User: A lone tryptophan sits beside the acidic tail of this bacterial HicA family toxin, from a type II toxin-antitoxin system. What does an antibody Fv need at that site?

Target: MRIRNLIAQLEDAGFVLVRTRGDHRIYEYRDATDHHLIAEVTIAGHDPDNAPPYLIREVRDAIEAAGGTWED

Starting design: VH: EVQLVQSGAEVKKPGESLKISCKGSGYTYDFYAIAWVRQMPGKGLEWMGMIVMKNLFERYSPSFQGQVTISADKSITTAYLQWSSLKASDTAMYYCARFERRDPPERIYWGQGTLVTVSS VL: DIVMTQTPLSSPVTLGQPASISCRSSQSVVNRLGNNYLSWLQQRPGQPPRLLIYKASNRASGVPDRFSGSGAGTDFTLKISRVEAEDVGVYYCMQIRQKPYTFGGGTKVEIK

Predicted structure:
Amino acid sequence: MRIRNLIAQLEDAGFVLVRTRGDHRIYEYRDATDHHLIAEVTIAGHDPDNAPPYLIREVRDAIEAAGGTWED
Amino acid sequence: EVQLVQSGAEVKKPGESLKISCKGSGYTYDFYAIAWVRQMPGKGLEWMGMIVMKNLFERYSPSFQGQVTISADKSITTAYLQWSSLKASDTAMYYCARFERRDPPERIYWGQGTLVTVSS
Amino acid sequence: DIVMTQTPLSSPVTLGQPASISCRSSQSVVNRLGNNYLSWLQQRPGQPPRLLIYKASNRASGVPDRFSGSGAGTDFTLKISRVEAEDVGVYYCMQIRQKPYTFGGGTKVEIK
């Protein structure tokens, strides 16, 4: 699974890119009403790269914590 | 096998409170959401909102925000839908559902429904 | 919110004849990977809804091959090639592209 696929699933679940620090992109999902942080994940690497297993697991967990559905 | 079992039918008067339940079984504890869907008599389906069981995060359709409360007790794998003051217009069938899209074929697990009747 | 519009509202069909149901969304239900997040549900009288078709064209487990889905983007069709008595009920399209999930108004299929 490529990093671009992880990003697409994060965005489909309503996560927003809020910061880039070097090669790390920070995605957040916040409550629409009071804006408190519900879930967060940091993506290291570039869109065409293959995602390491730990990152796939972290993104899946973040999406599910935000009430989204993960696709394998 | 995943099962969702809902509490029984309710007959209530306007102004009364109500809490109905949806108990899940047959799956390992993990991140999942239970949704509530309303079907008014002779009408279609409406997604009301959902709750994520692990962190108890609630999300509502704008049409239902402030009208109902969705909650859960994860120790007994049960989600709830609650009204503080019922209206006659709350008369409907209420379903709980779990959407599963991780593995093909996709599945939706539905509870059997809870009929709520609100009349004077 | 994505508005889902179904036609017809009612489809009386002679047993063994085809039925066709249209669903249109107010905005695209396709994601960046090309998946069409459009499902079709069947609700038989007195029963909860049942998933028939997911991602526009994939039959769910246990769904007979007389049911087929097609379409992309905003325009989708459910077809029943040869309607059987057990197919009586109300059919809904549903988008799960974004929350709130939304349903079409339903199409009642009945034997005339």

Advisor: Variants can be compared, though every structure and outcome is a prediction, untested by experiment. Numbering is sequential along each chain. Antibody residues are marked heavy-chain or light-chain, and the rest are the target's.

User: What does light-chain K55R do in CDR-L2?

Advisor: It scores below the start. The lysine forms a salt bridge with E71, while the arginine design cannot be placed reliably. Since the charge is preserved, the bulkier tip may be the problem.

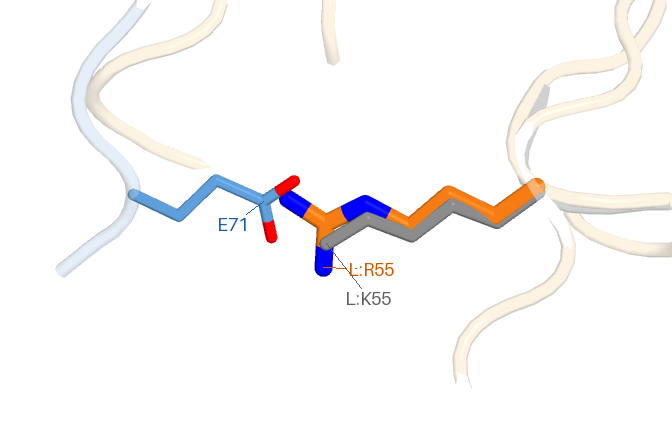
Light-chain K55R near E71, overlaid on the earlier pose, with the old side chain gray, the new one orange and target residues blue. These views use one predicted model apiece and draw its polar contacts as dashes; the description keeps to bonds found in a majority of the models.

User: And light-chain Y101N in CDR-L3?

Advisor: That is computed to be unfavorable. The tyrosine only grazes T69, yet asparagine leaves the binding arrangement uncertain. So faint a contact does not explain the loss.

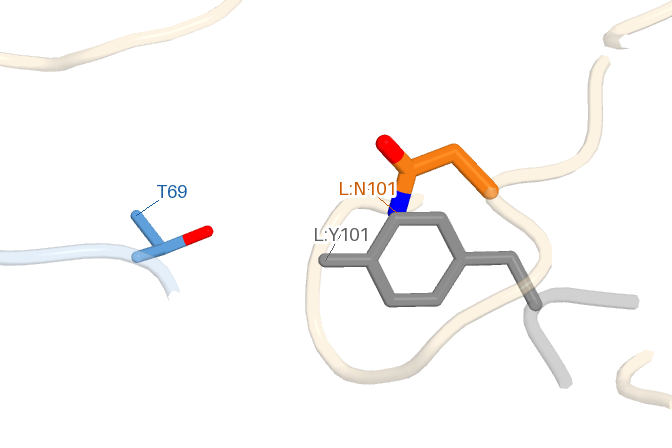
Light-chain Y101N beside T69.

User: What about heavy-chain F57W with light-chain Y37H?

Advisor: The pair scores below the start. The CDR-H2 phenylalanine rests against Y29, I38 and A66, and the CDR-L1 tyrosine hydrogen-bonds to E71. With both replaced, no dependable pose emerges, and either change could be responsible.

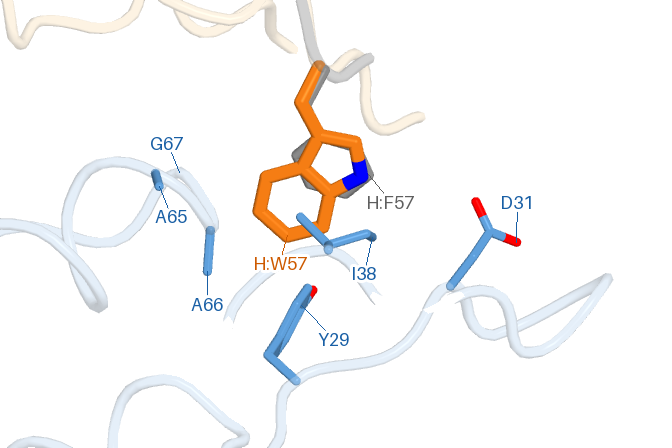
Heavy-chain F57W overlaid on the earlier pose, near Y29, I38 and A66.

User: How does heavy-chain F31S fare in CDR-H1?

Advisor: It scores far above the start and is carried forward. Phenylalanine lies against D61, E64 and A65 on a helix, whereas serine touches E64 and hydrogen-bonds to it. A small hydroxyl probably suits this acidic surface better than a large hydrophobic ring.

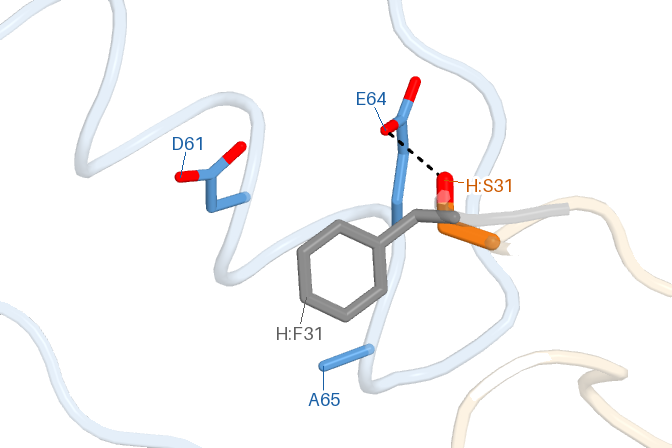
Heavy-chain F31S with D61, E64 and A65.

User: What happens with light-chain R32D and Y37H, both in CDR-L1?

Advisor: This design scores far below the best design so far. The arginine contacts A8 and pairs with E11, while the tyrosine hydrogen-bonds to D12 and E71. The variant has no trustworthy placement. Aspartate may repel E11, but its effect cannot be separated from the histidine's.

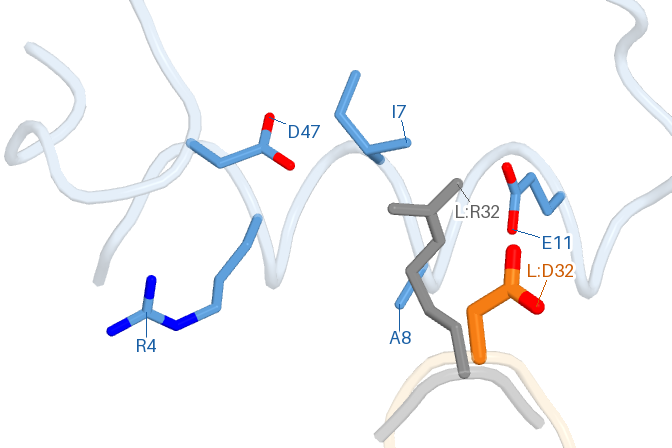
Light-chain R32D overlaid on the earlier pose, near A8 and E11.

User: And light-chain N31T in that loop?

Advisor: It is computed to be unfavorable. Asparagine hydrogen-bonds to D12, but threonine bonds to E71, as does light-chain N35, and heavy-chain R101 loses its salt bridge there. The new bonds apparently do not repay those losses.

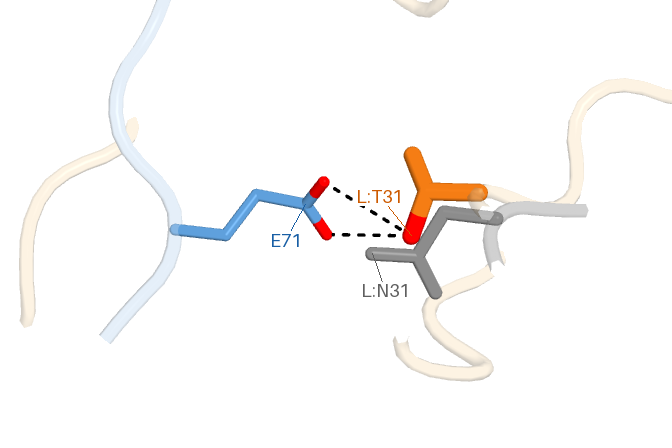
Light-chain N31T near E71, with the old binder overlaid on the new pose.

User: What about nearby light-chain L33T?

Advisor: The design scores far below the best design so far. Leucine covers N5 and A8 on a helix, and with threonine the pose is unresolved. A shorter, more polar side chain may cover that patch poorly.

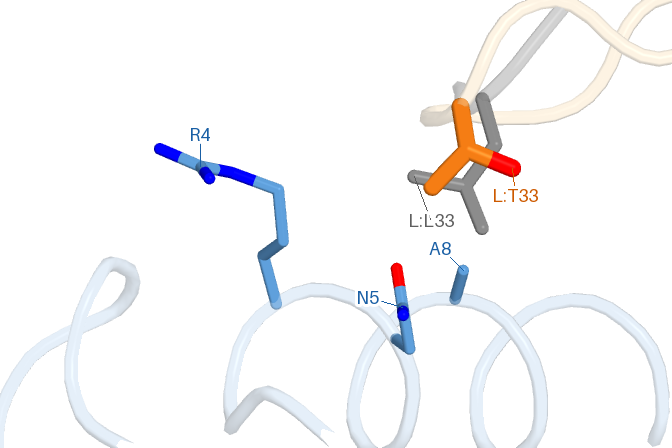
Light-chain L33T with R4, N5 and A8.

User: What does light-chain R97W do in CDR-L3?

Advisor: It is computed to be strongly unfavorable. Arginine makes a salt bridge with D12, while the tryptophan design finds no convincing fit. Lost charge and added bulk are both plausible causes.

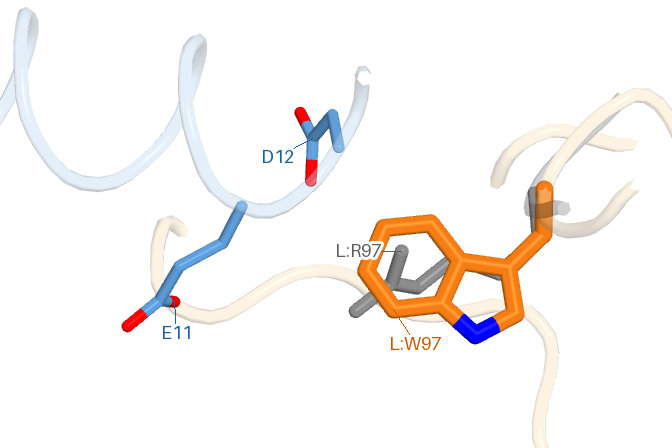
Light-chain R97W overlaid on the earlier pose, near E11 and D12.

User: How about heavy-chain F57H?

Advisor: It scores above the best design so far and is kept alongside heavy-chain F31S. Histidine retains the ring contacts with Y29, I38 and A66 and adds a hydrogen bond to Y29, while heavy-chain V52 gains contact with A65. A compact, polar ring seems to suit this spot.

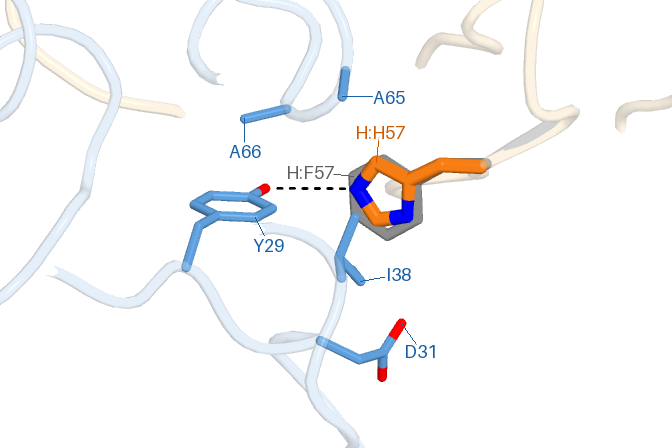
Heavy-chain F57H among Y29, I38 and A66.

User: What if heavy-chain R101L in CDR-H3 comes with light-chain N31T?

Advisor: The pair scores about level with the best design so far and is not kept. Arginine touches T69 and pairs with E71. Leucine instead lies against E64 and G67, its backbone hydrogen-bonding to that of W70, the lone tryptophan. Heavy-chain R102 loses backbone bonds to W70 and D72 but gains a salt bridge with D61. The threonine again trades D12 for E71, so the two changes may offset each other.

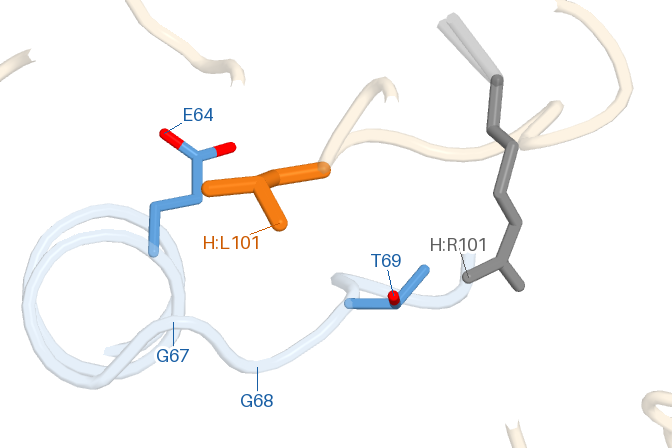
Heavy-chain R101L near E64, G67 and T69, with the old binder overlaid on the new pose.

User: And heavy-chain R101L with heavy-chain A33L in CDR-H1?

Advisor: This combination is computed to be favorable, and both changes are carried forward. Heavy-chain L101 again exchanges the E71 salt bridge for contacts with E64, G67 and the W70 backbone. Heavy-chain position 33 only brushes G67, before and after. Meanwhile heavy-chain K54 gains salt bridges with D61 and E64, which may outweigh losses such as the bond between heavy-chain R102 and W70. Neither change can be credited alone.

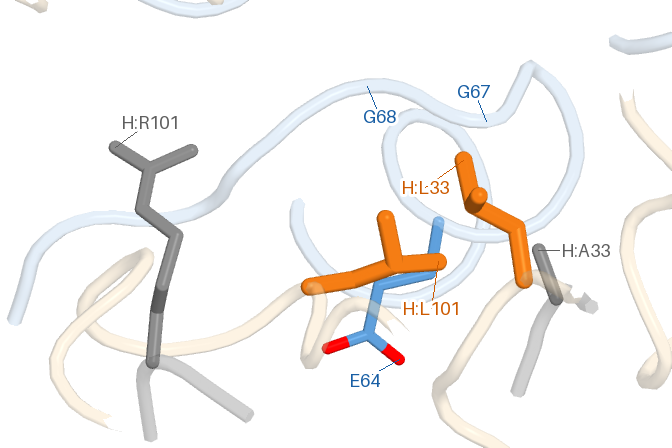
Heavy-chain R101L and A33L near E64, G67 and G68, with the old binder overlaid on the new pose.

User: How does light-chain Y101N behave in this background?

Advisor: It scores below the best design so far. Tyrosine skims G67, and asparagine makes no lasting contact. D61 switches its salt bridge from heavy-chain K54 to heavy-chain R102, and heavy-chain H57 leaves A66. The tyrosine may therefore support neighbouring loops indirectly.

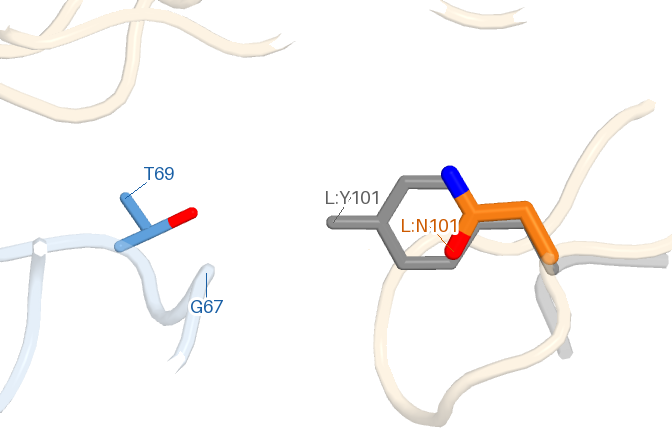
Light-chain Y101N with G67 and T69.

User: What about light-chain N31H?

Advisor: The change is computed to be unfavorable. Asparagine here simply touches D12, whereas histidine hydrogen-bonds to it and reaches Q9. However, heavy-chain K54 loses both salt bridges and heavy-chain V52 loses A65, suggesting a local gain paid for across the interface.

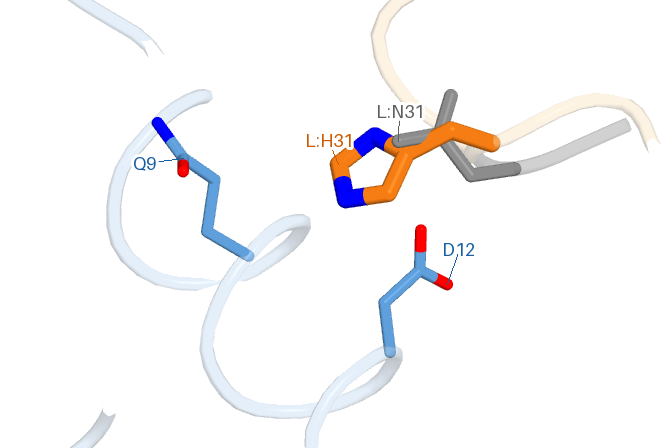
Light-chain N31H beside Q9 and D12.

User: And heavy-chain E106L in CDR-H3?

Advisor: It scores about the same as the best design so far and is not adopted. Neither side chain holds a steady contact with the target, which probably explains why removing the charge matters little.

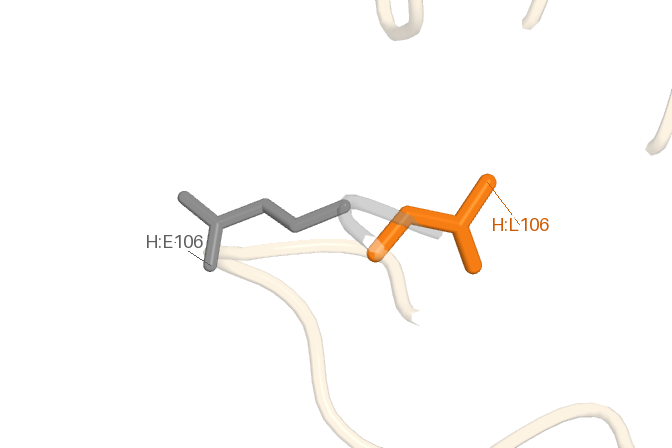
Heavy-chain E106L, with no target residue close enough to draw.

User: What does heavy-chain H57R do?

Advisor: That design scores far below the best design so far. Histidine nestles against Y29, I38 and A66, but arginine pairs with E11 in a different pose. A flexible, charged side chain seems a poor substitute for the ring.

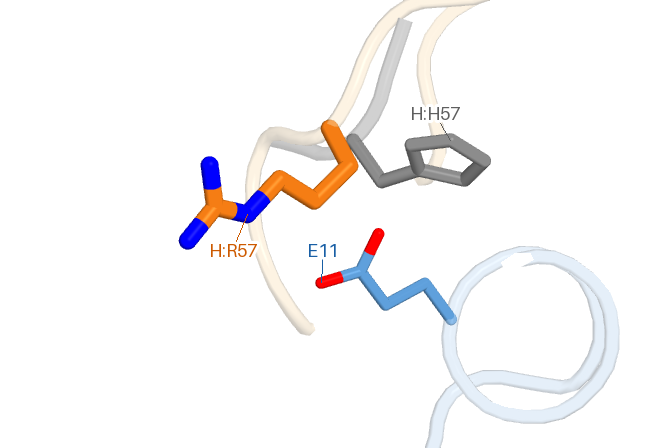
Heavy-chain H57R near E11, with the old binder overlaid on the new pose.

User: How about heavy-chain R59V in CDR-H2 with light-chain N31H?

Advisor: Together they are computed to be strongly unfavorable. Valine loses the arginine's hydrogen bond to Y29, while histidine again adds one to D12. Light-chain K99 shifts from the G67 backbone to Y29. Because light-chain N31H alone costs less, the valine probably adds to the damage.

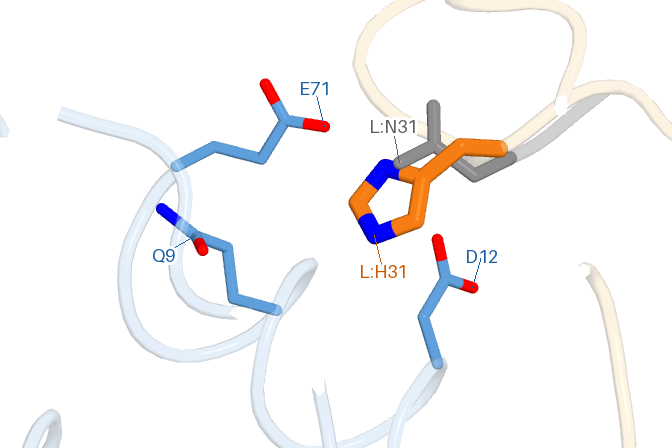
Light-chain N31H with Q9, D12 and E71.

User: Which design is best overall, and what does this target want?

Advisor: The best carries heavy-chain F31S, A33L, F57H and R101L. It scores far above the start, with a confidently predicted interface.

Final design: VH: EVQLVQSGAEVKKPGESLKISCKGSGYTYDSYLIAWVRQMPGKGLEWMGMIVMKNLHERYSPSFQGQVTISADKSITTAYLQWSSLKASDTAMYYCARFELRDPPERIYWGQGTLVTVSS VL: DIVMTQTPLSSPVTLGQPASISCRSSQSVVNRLGNNYLSWLQQRPGQPPRLLIYKASNRASGVPDRFSGSGAGTDFTLKISRVEAEDVGVYYCMQIRQKPYTFGGGTKVEIK

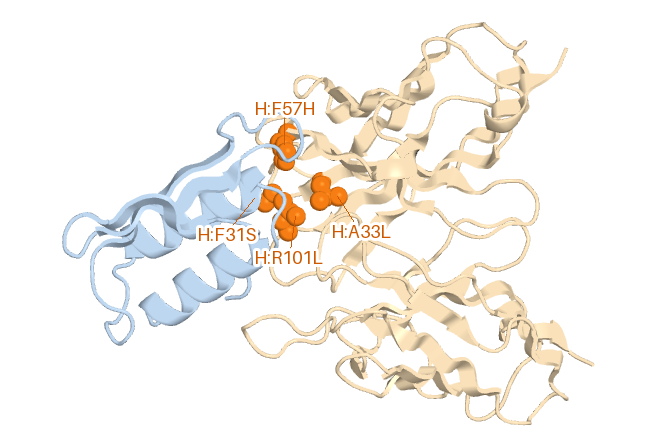
The whole final complex, with the target pale blue, the binder pale orange and side chains that differ from the start as orange spheres.

The predictions favor positive side chains facing the target's acids: light-chain R32 and R97 at E11 and D12, light-chain K55 at E71, and heavy-chain K54 and R102 along the helix bearing D61 and E64.

They also favor a small hydroxyl at heavy-chain 31 for E64, a compact polar ring at heavy-chain 57 for Y29, I38 and A66, and a long hydrogen-bond donor at heavy-chain 59 for Y29. Leucines at heavy-chain 33 and 101 are favored as a pair, with the CDR-H3 backbone meeting that of W70.

The predictions argue against a bulky ring at heavy-chain 31 or light-chain 97, and for retaining light-chain N31, L33 and Y101. Positive charge alone is not enough, since arginine scores below the existing residue at both light-chain 55 and heavy-chain 57.